# Side-chain replacements in a minibinder against a peptidyl-prolyl isomerase

The target is a peptidyl-prolyl cis-trans isomerase from Acidimicrobiales.

Target sequence: MCITEGEPLEAEVVTTEGTFVIALDTAAAPTMANNFASLARYRYFDGTRFHRLIPGFVVQGGSSGVPDEGRGGPGYSLPDIEKPTDGYQAGDVAMARADEVSGSQFFVVVENGGEQLTNEYPRFGTVTSGMDVVDQIVTAGSDDGTPTRDVLIETVTIRTPTA

Starting binder sequence: SRYLTEEEIDEIMAEAVAEIESLPPEYPKARFFVTIYDENGKVLKDVFLRLSQPLETISKIIKAAFRKRGFEIGIILL

Computed backbone of the complex, before any changes:
């Protein structure tokens, strides 16, 4: 594990439509937070897009696009752990999944979207800055999640919070 | 190999959803974005479902419905 549990870490996500910052929950979700941070440090997310955008629900990205964006990942899955018991609020960040947790695909809950989720997605962070950017990004979405314009991740920088 | 038509895929999905909905609900209705793909990796269907079952149950029932028609498929959920 490249991070210390409980270590205050955040991810600055620079997109083509602005920047948002995720406070990583290294205490409650050390496995998922470490994985996200490790991928970010390897520049895995650079140039990927938010391929599923559903207003009132989620902003989803983190796919490699191989073999396609729905299935895209880093070549591994993560264990079925670190799931919440108390649902999801706007700004919560969680791992997407199939039978197993995605190795890289993640989503940000927008508005009342958490009311439509079961507690089956590991929550590993919360947006602490730039939620207005996330809300803008989801306007590129549709009811079926198909983006009406491309929003790309340019960089994800892992850092210690300044405050 | 035999190909599934769009109509056949829709019929199989409707059967699977009906079976899932026949089960006692385990959750309030939740959203699931489901991608179904064939053995060659081609996407057969992307569909948004509202269901009251855990992911494992949904996945198993959909796969079983396709298998009854002689097709092995992969499935991805949100």
């Amino acid at each position: 594990m490249c991070i210390t549990e409980g270590e205050p870490l955040e991810a600055e996500v620079v997109t083509t439509e602005g920047t948002f910052v995720i406070a990583l929950d290294t205490a409650a979700a050390p496995t998922m937070a470490n994985n996200f941070a490790s991928l970010a440090r390897y520049r895995y997310f650079d140039g990927t897009r938010f391929h599923r955008l559903i207003p009132g629900f989620v902003v989803q990205g983190g796919s490699s696009g191989v073999p396609d964006e729905g299935r895209g990942g880093p070549g591994y899955s993560l264990p079925d752990i670190e799931k919440p018991t108390d649902g999801y609020q706007a700004g919560d960040v969680a791992m997407a999944r199939a039978d197993e947790v995605s190795g890289s695909q993640f989503f940000v809950v927008v508005e009342n979207g958490g009311e439509q989720l079961t507690n089956e997605y590991p929550r590993f962070g919360t947006v602490t800055s730039g939620m207005d950017v996330v809300d803008q990004i989801v306007t590129a979405g549709s009811d079926d999640g198909t983006p009406t314009r491309d929003v790309l991740i340019e960089t994800v920088t892992i850092r210690t919070p300044t405050a | 190999s035999r190909y599934l038509t769009e109509e056949e895929i829709d019929e199989i999905m409707a059967e699977a959803v009906a079976e899932i909905e026949s089960l006692p609900p385990e959750y309030p209705k939740a959203r699931f974005f489901v991608t179904i793909y064939d053995e060659n990796g081609k996407v057969l269907k992307d569909v948004f479902l509202r269901l009251s079952q855990p992911l494992e149950t949904i996945s198993k029932i959909i796969k079983a419905a396709f298998r009854k028609r002689g097709f092995e498929i992969g499935i991805i959920l949100l």

All structures and binding effects described here are computed predictions, not measurements.

## 1. Arg31 to Leu

Scoring Arg31 to Leu, in the binder's first strand, suggests essentially unchanged predicted binding. Leucine retains the packing against target Phe57 and Gln116 and the backbone hydrogen bond to Gln116. A second hydrogen bond to Gln116 is lost, while binder Phe48 gains contact with target Ile54, so the changes may balance. The starting design remains the running best.

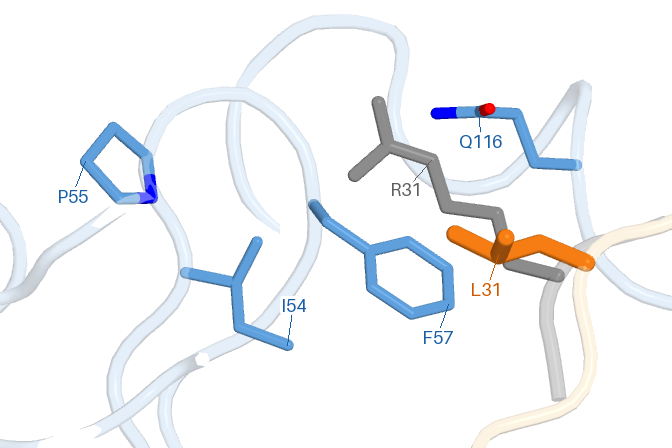
Arg31 to Leu near target Ile54, Phe57 and Gln116, with the old side chain in gray, the new one in orange and target residues in blue. Each close-up shows one of several predicted models, with close polar atoms joined by dashes; some don't hold up in repeat predictions, and the text doesn't count them.

## 2. Val43 to Pro

Against the target, Val43 to Pro makes for a binder of about the same predicted strength. This loop valine only grazes target Asp68, and proline sits more firmly against it. A nonpolar ring probably gains little beside a carboxylate, and the replacement is not kept.

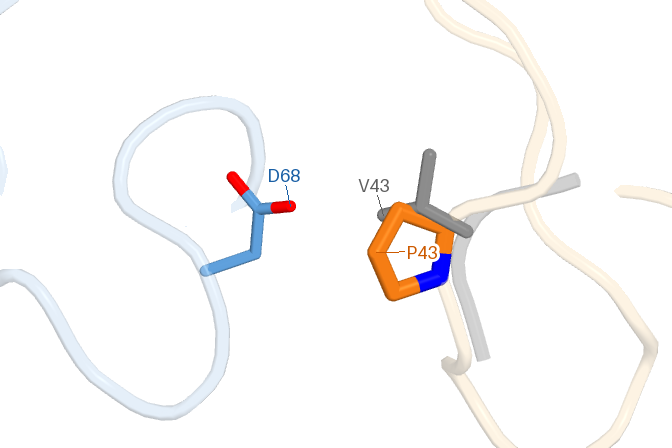
Val43 to Pro beside target Asp68.

## 3. Arg31 to Tyr, Leu55 to Asn and Leu78 to Met

Scoring of Arg31 to Tyr, Leu55 to Asn and Leu78 to Met together places the predicted binding below the running best. In the starting design, Arg31 meets target Phe57 and Gln116, and Leu55, in the second helix, rests on target Arg97 and Glu120. The binder's terminal Leu78 lies against target Phe57 and Tyr121. The variant has no reliable bound model, so the loss cannot be traced to any one site. All three replacements are dropped.

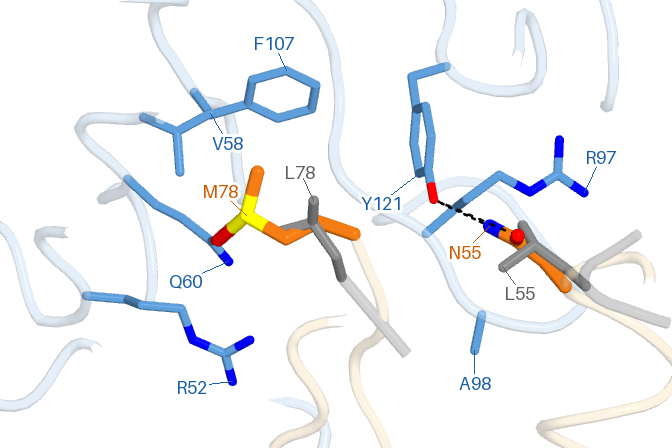
Leu78 to Met and Leu55 to Asn, with target Arg52, Arg97, Phe107 and Tyr121.

## 4. Arg50 to Asn

The Arg50 to Asn variant shows better predicted binding. Arg50, in the binder's second strand, only brushes target Gln116, and asparagine makes no consistent contact with the target. The contacts do not explain the gain. This design becomes the running best.

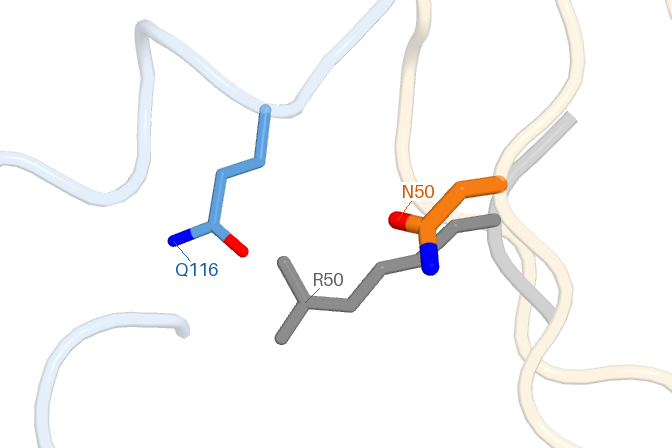
Arg50 to Asn near target Gln116.

## 5. Leu78 to Asn

For the binder in complex with the target, Leu78 to Asn is predicted to reduce affinity sharply. Leucine fits among the aromatic rings of target Phe57, Phe107 and Tyr121, and its backbone hydrogen-bonds to that of target Arg97. With asparagine, no dependable pose emerges. In this binding arrangement, a polar amide may be unable to make up for the lost hydrophobic packing. The running best keeps Leu78.

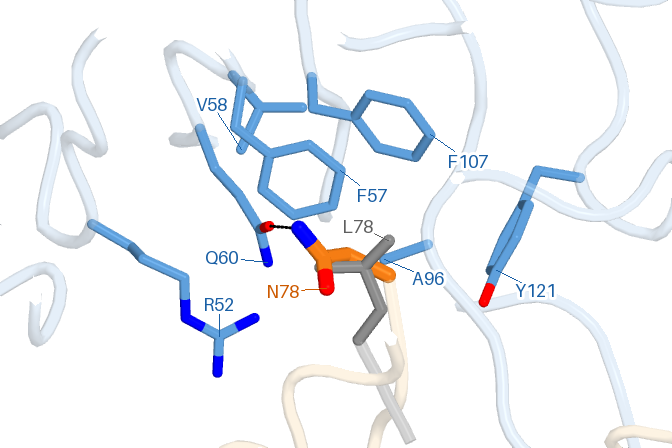
Leu78 to Asn among target Arg52, Phe57, Gln60, Phe107 and Tyr121.

## 6. Asp46 to Asn, Leu55 to Ala and Leu78 to Asn

Scoring Asp46 to Asn, Leu55 to Ala and Leu78 to Asn together suggests better predicted binding. The binder shifts on the target. Asn46, in the second strand, comes within reach of target Asp144 and Thr146, where Asp46 had no stable contact. Ala55 keeps leucine's contact with target Arg97 and its backbone hydrogen bond to Glu120, but no longer packs against Glu120 or Tyr121. Asn78 sits loosely in a pocket that includes target Arg52, Gln60 and the aromatic rings.

Elsewhere, binder Phe33 gains a backbone hydrogen bond to target Arg52 and contact with Gly145, and binder Tyr27 reaches target Glu120. Binder Arg31 leaves target Phe57, and binder Gly41 and Ile76 lose target Arg71.

Because Asn78 alone is strongly unfavorable, its effect evidently depends on one or both accompanying replacements. Less bulk at 55, or less negative charge near target Asp144, may allow a pose that accommodates the amide. All three replacements enter the running best.

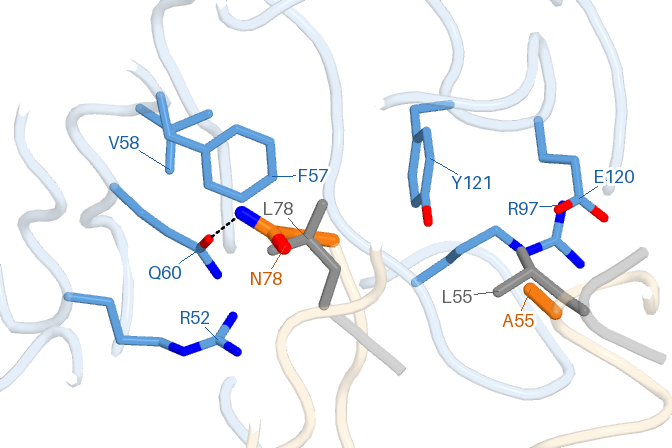
Leu78 to Asn and Leu55 to Ala, with target Arg52, Gln60, Arg97, Glu120 and Tyr121.

## 7. Phe33 to Trp, Ser59 to Asn and Leu77 to Lys

Against the target, Phe33 to Trp, Ser59 to Asn and Leu77 to Lys make for a much worse binder in the prediction. In the running best, Phe33 fits against target Arg52, Ile54, Asp144 and Gly145. Ser59, in the second helix, hydrogen-bonds to target Asp99, and Leu77, in the third strand, pairs with the backbone of target Arg97 and contacts Ala98. The variant cannot be placed with confidence. Crowding at 33 or 59, or a positive charge near target Arg97, could each contribute. None of the replacements is retained.

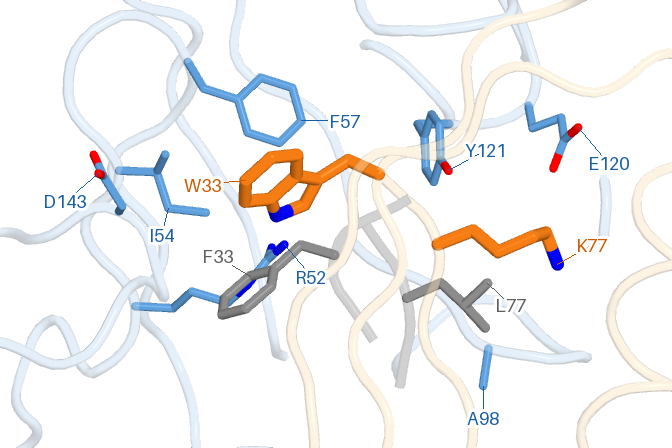
Phe33 to Trp and Leu77 to Lys, with target Arg52, Ile54, Phe57, Ala98 and Tyr121.

## 8. Phe32 to Leu, Tyr37 to Glu and Ile76 to Glu

Scoring of Phe32 to Leu, Tyr37 to Glu and Ile76 to Glu places the predicted binding far below the running best. Phe32, in the first strand, has only marginal contact with target Thr118, Glu120 and Tyr121. Tyr37, further along that strand, covers target Gly70 and Arg71, and Ile76, in the third strand, lies against target Arg52, Ala96 and Arg97. No trustworthy complex is obtained. Despite the nearby arginines, the glutamates may be poor substitutes for this packing, although their effects are not isolated. The design is set aside.

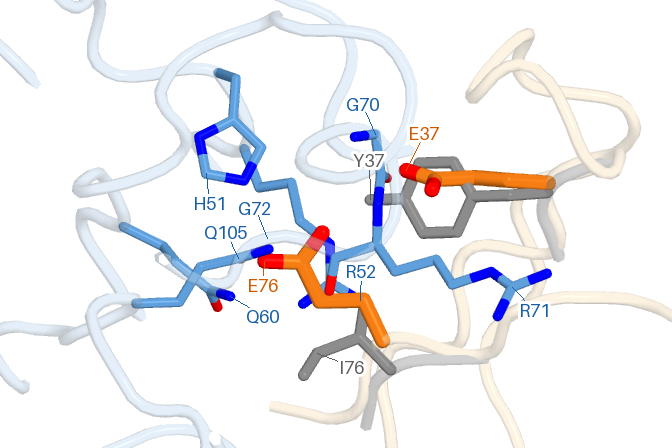
Ile76 to Glu and Tyr37 to Glu laid onto the earlier design's pose, with target Arg52, Gly70, Arg71 and Gln105.

## 9. Tyr27 to Asn, Phe32 to Arg and Phe48 to Gln

The variant combining Tyr27 to Asn, Phe32 to Arg and Phe48 to Gln shows little change in predicted binding. Arg32 turns a marginal contact into a salt bridge with target Glu120 and a hydrogen bond to Tyr121. Asn27, in a loop, largely loses the tyrosine's packing on target Thr118 and Glu120. Gln48, in the second strand, trades packing on target Ile54 and Phe57 for a hydrogen bond to the backbone of Asp143.

Binder Asn78 also gains a hydrogen bond to target Arg52, and binder Phe33 exchanges target Gly145 for Phe57. New polar bonds and lost aromatic packing plausibly cancel. The running best stands.

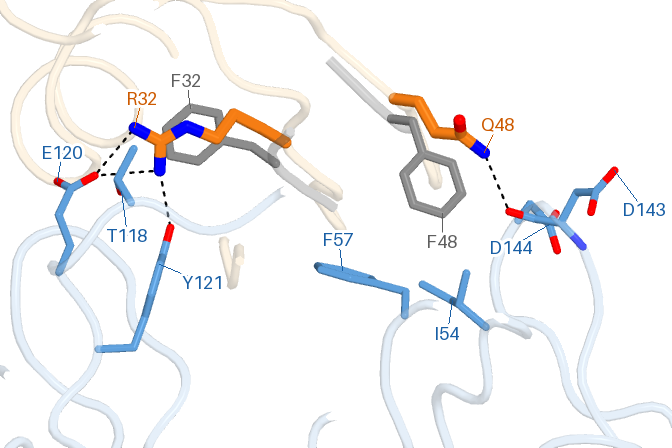
Phe32 to Arg and Phe48 to Gln, with target Ile54, Phe57, Glu120, Tyr121 and Asp143.

## 10. Ile76 to Phe

For the bound complex, Ile76 to Phe is predicted to reduce affinity. The ring keeps contact with target Ala96 and Arg97 and reaches Gly70, Ser102 and Gln105, but gives up Arg52. Binder Arg31 also loses a hydrogen bond to target Gln116. The larger side chain touches more residues, yet seems to fit this site less well than the compact, branched isoleucine, which is kept.

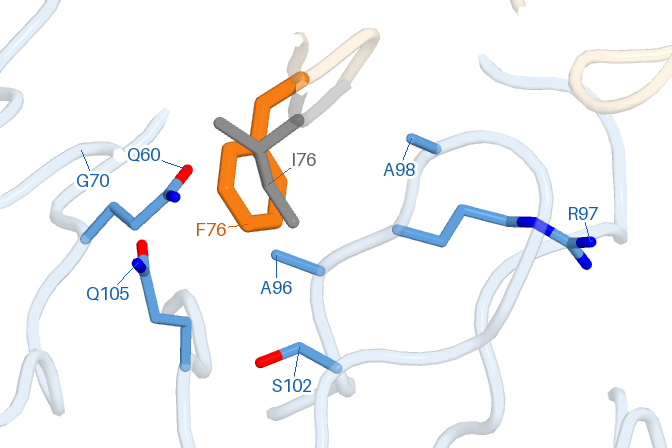
Ile76 to Phe among target Gly70, Ala96, Arg97, Ser102 and Gln105.

## 11. Ile73 to Tyr

Scoring Ile73 to Tyr suggests poorer predicted binding. This loop isoleucine lightly touches target Arg71, whereas tyrosine finds no lasting partner on the target. Binder Arg31 loses a hydrogen bond to target Gln116, and binder Phe33 loses contact with target Gly145. The effect may therefore be indirect, through the way the binder sits. The replacement is not carried forward.

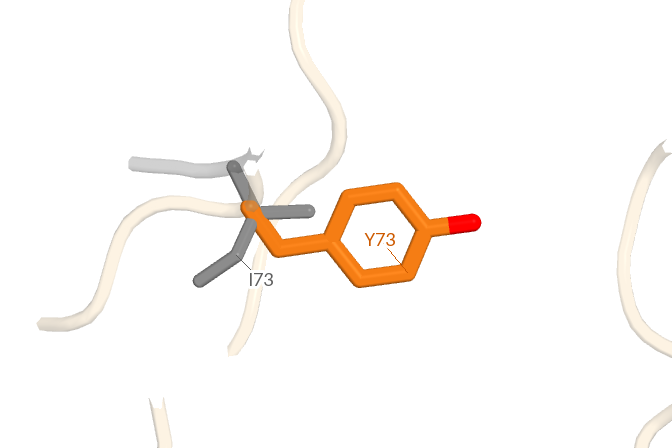
Ile73 to Tyr, with no target residue close enough to be drawn.

## 12. Phe32 to Arg

Against the target, Phe32 to Arg makes for a much better binder in the prediction. The weakly engaged ring gives way to a long, positive side chain that forms a salt bridge with target Glu120. Binder Lys63 and Gly74 gain a salt bridge and a backbone hydrogen bond, respectively, with target Glu69, and binder Phe33 gains contact with target Phe57. These additions appear to outweigh the loss of binder Arg31's backbone bond to target Gln116 and binder Leu77's contact with target Ala98.

Design 9 has the same arginine without a net gain, which implies that replacing Tyr27, Phe48 or both cancels its benefit. Arg32 joins the running best.

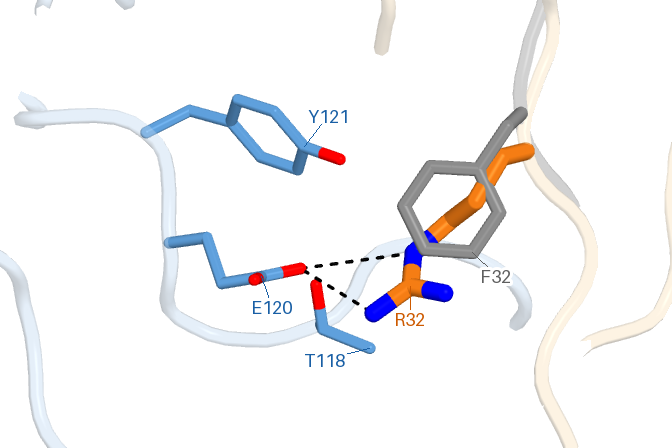
Phe32 to Arg beside target Thr118, Glu120 and Tyr121.

## 13. Glu39 to Arg

Scoring of Glu39 to Arg places the predicted binding about level with the running best. Either side chain in this binder loop only skims target Val66, Glu69 and Gly70, though the variant adds a contact between binder Asn78 and target Phe57. No salt bridge forms with Glu69, which may be why reversing the charge matters so little. Glu39 stays.

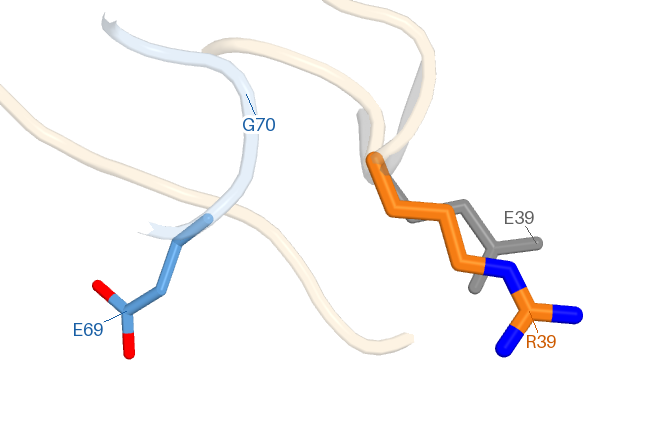
Glu39 to Arg near target Glu69 and Gly70.

## 14. Arg31 to Glu, Arg32 to Glu and Ile76 to Arg

The variant combining Arg31 to Glu, Arg32 to Glu and Ile76 to Arg shows far poorer predicted binding. In the running best, Arg31 rests on target Gln116, Arg32 pairs with Glu120, and Ile76 fits against Arg52, Ala96, Arg97 and Gln105. The variant's placement is uncertain. Repulsion is a likely factor, since Glu32 would face a target glutamate and Arg76 would lie near target arginines, but the individual contributions are unknown. The running best is unchanged.

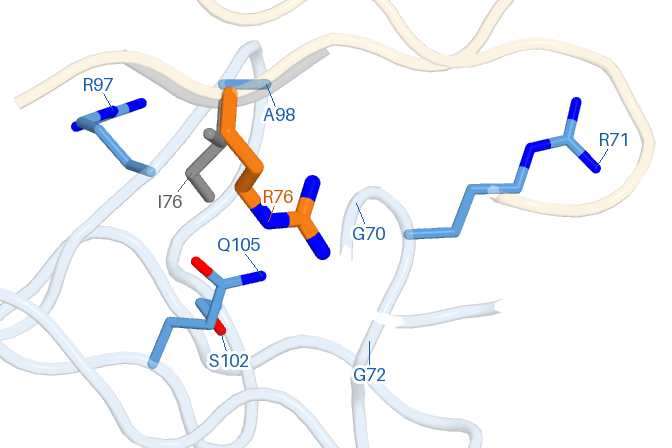
Ile76 to Arg, with target Gly70, Arg71, Arg97, Ser102 and Gln105.

## 15. Gly41 to Asp, Ala55 to Phe and Lys63 to His

In the complex, Gly41 to Asp, Ala55 to Phe and Lys63 to His are together predicted to reduce affinity greatly. Gly41, in a loop, just reaches target Gly65 and Gly70. In the second helix, Ala55 sits against target Arg97, and Lys63 forms salt bridges with target Glu69 and Asp99. Modelling gives no reliable pose for the variant. Phenylalanine may overfill the space at 55, and the shorter, mostly neutral histidine is unlikely to preserve both salt bridges, but neither explanation is tested separately. The replacements are discarded.

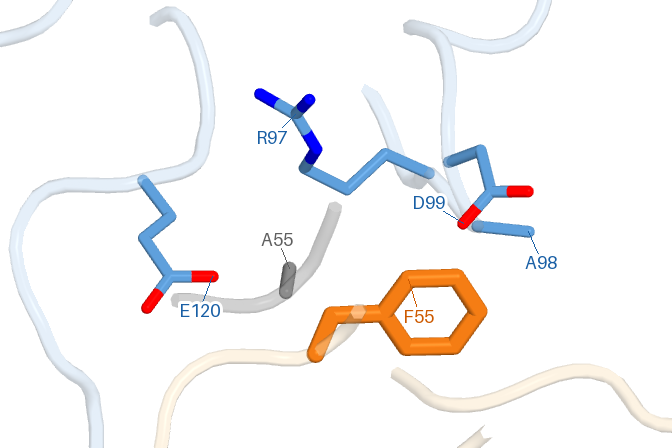
Ala55 to Phe beside target Arg97, Ala98, Asp99 and Glu120.

## 16. Asn78 to Asp

Scoring Asn78 to Asp suggests much poorer predicted binding. In the running best, Asn78 hydrogen-bonds to target Arg52 and Gln60 and lies against Phe107 and Tyr121. Aspartate keeps the aromatic contacts and forms a salt bridge with Arg52, but loses the bond to Gln60. Neighboring binder Leu77 gives up its packing on target Arg97 and Tyr121 and moves against Ala98. The salt bridge probably cannot repay the cost of placing a charge, with no side-chain hydrogen-bond donor, in a partly aromatic pocket. Asn78 is retained.

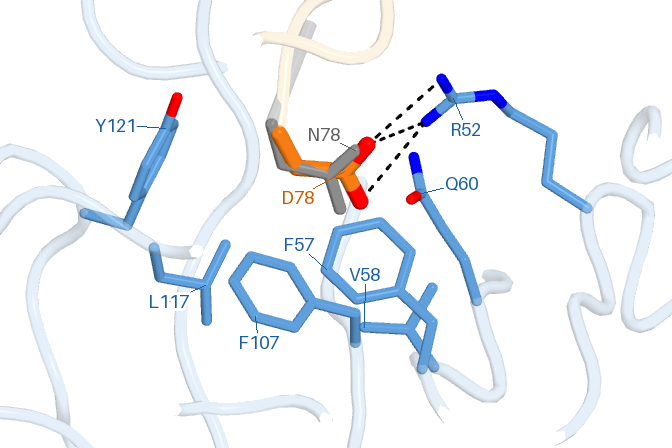
Asn78 to Asp among target Arg52, Phe57, Gln60, Phe107 and Tyr121.

## The final design

Design 12 is the overall best and is predicted to bind far better than the starting binder. It carries Phe32 to Arg, Asp46 to Asn, Arg50 to Asn, Leu55 to Ala and Leu78 to Asn, and its interface is modelled with confidence.

Final binder sequence: SRYLTEEEIDEIMAEAVAEIESLPPEYPKARRFVTIYDENGKVLKNVFLNLSQPAETISKIIKAAFRKRGFEIGIILN

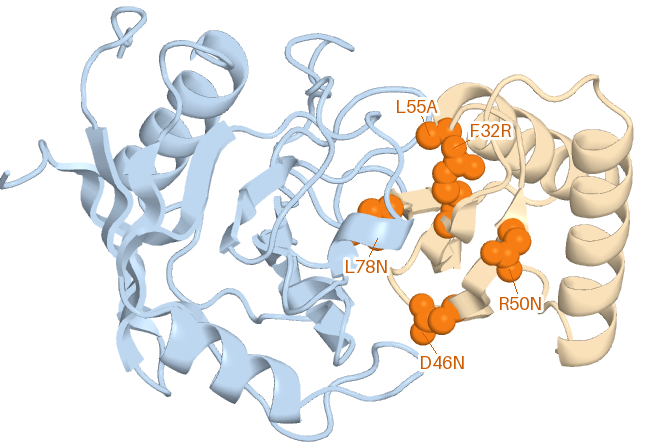
The final complex, with the target in pale blue, the binder in pale orange and the side chains that differ from the start as orange spheres.

## What the target asks of a binder

The predictions favor a third strand that hydrogen-bonds through its backbone to target Glu69, Arg71 and Arg97, with a compact hydrophobic side chain at binder position 76. That strand leads position 78 into the pocket formed by target Arg52, Gln60, Phe107 and Tyr121. An uncharged residue suits this pocket: leucine in the earlier pose, or asparagine when accompanied by Asn46 and Ala55.

Positive side chains are favored where they can pair with the target's acidic residues, most clearly Arg32 with target Glu120. Binder Lys63 pairs similarly with target Glu69 and Asp99, and the small Ser59 also hydrogen-bonds to Asp99. Aromatic side chains supply much of the remaining packing, with binder Phe33 and Phe48 on target Ile54 and Phe57, Tyr27 on Glu120, and Tyr37 on Gly70 and Arg71. These roles, apart from Arg32's, rest on modelled contacts and combined replacements. Asparagine is preferred to arginine at 50 for reasons the contacts leave open, while positions 31, 39 and 43 each tolerate the single replacement tried.

The predictions disfavor aspartate at 78, asparagine at 78 without its accompanying replacements, and aromatic rings at 73 or 76. With less certainty, since these appear only in combinations, they also argue against a charge at 76, an acid at 32 and a large ring at 55.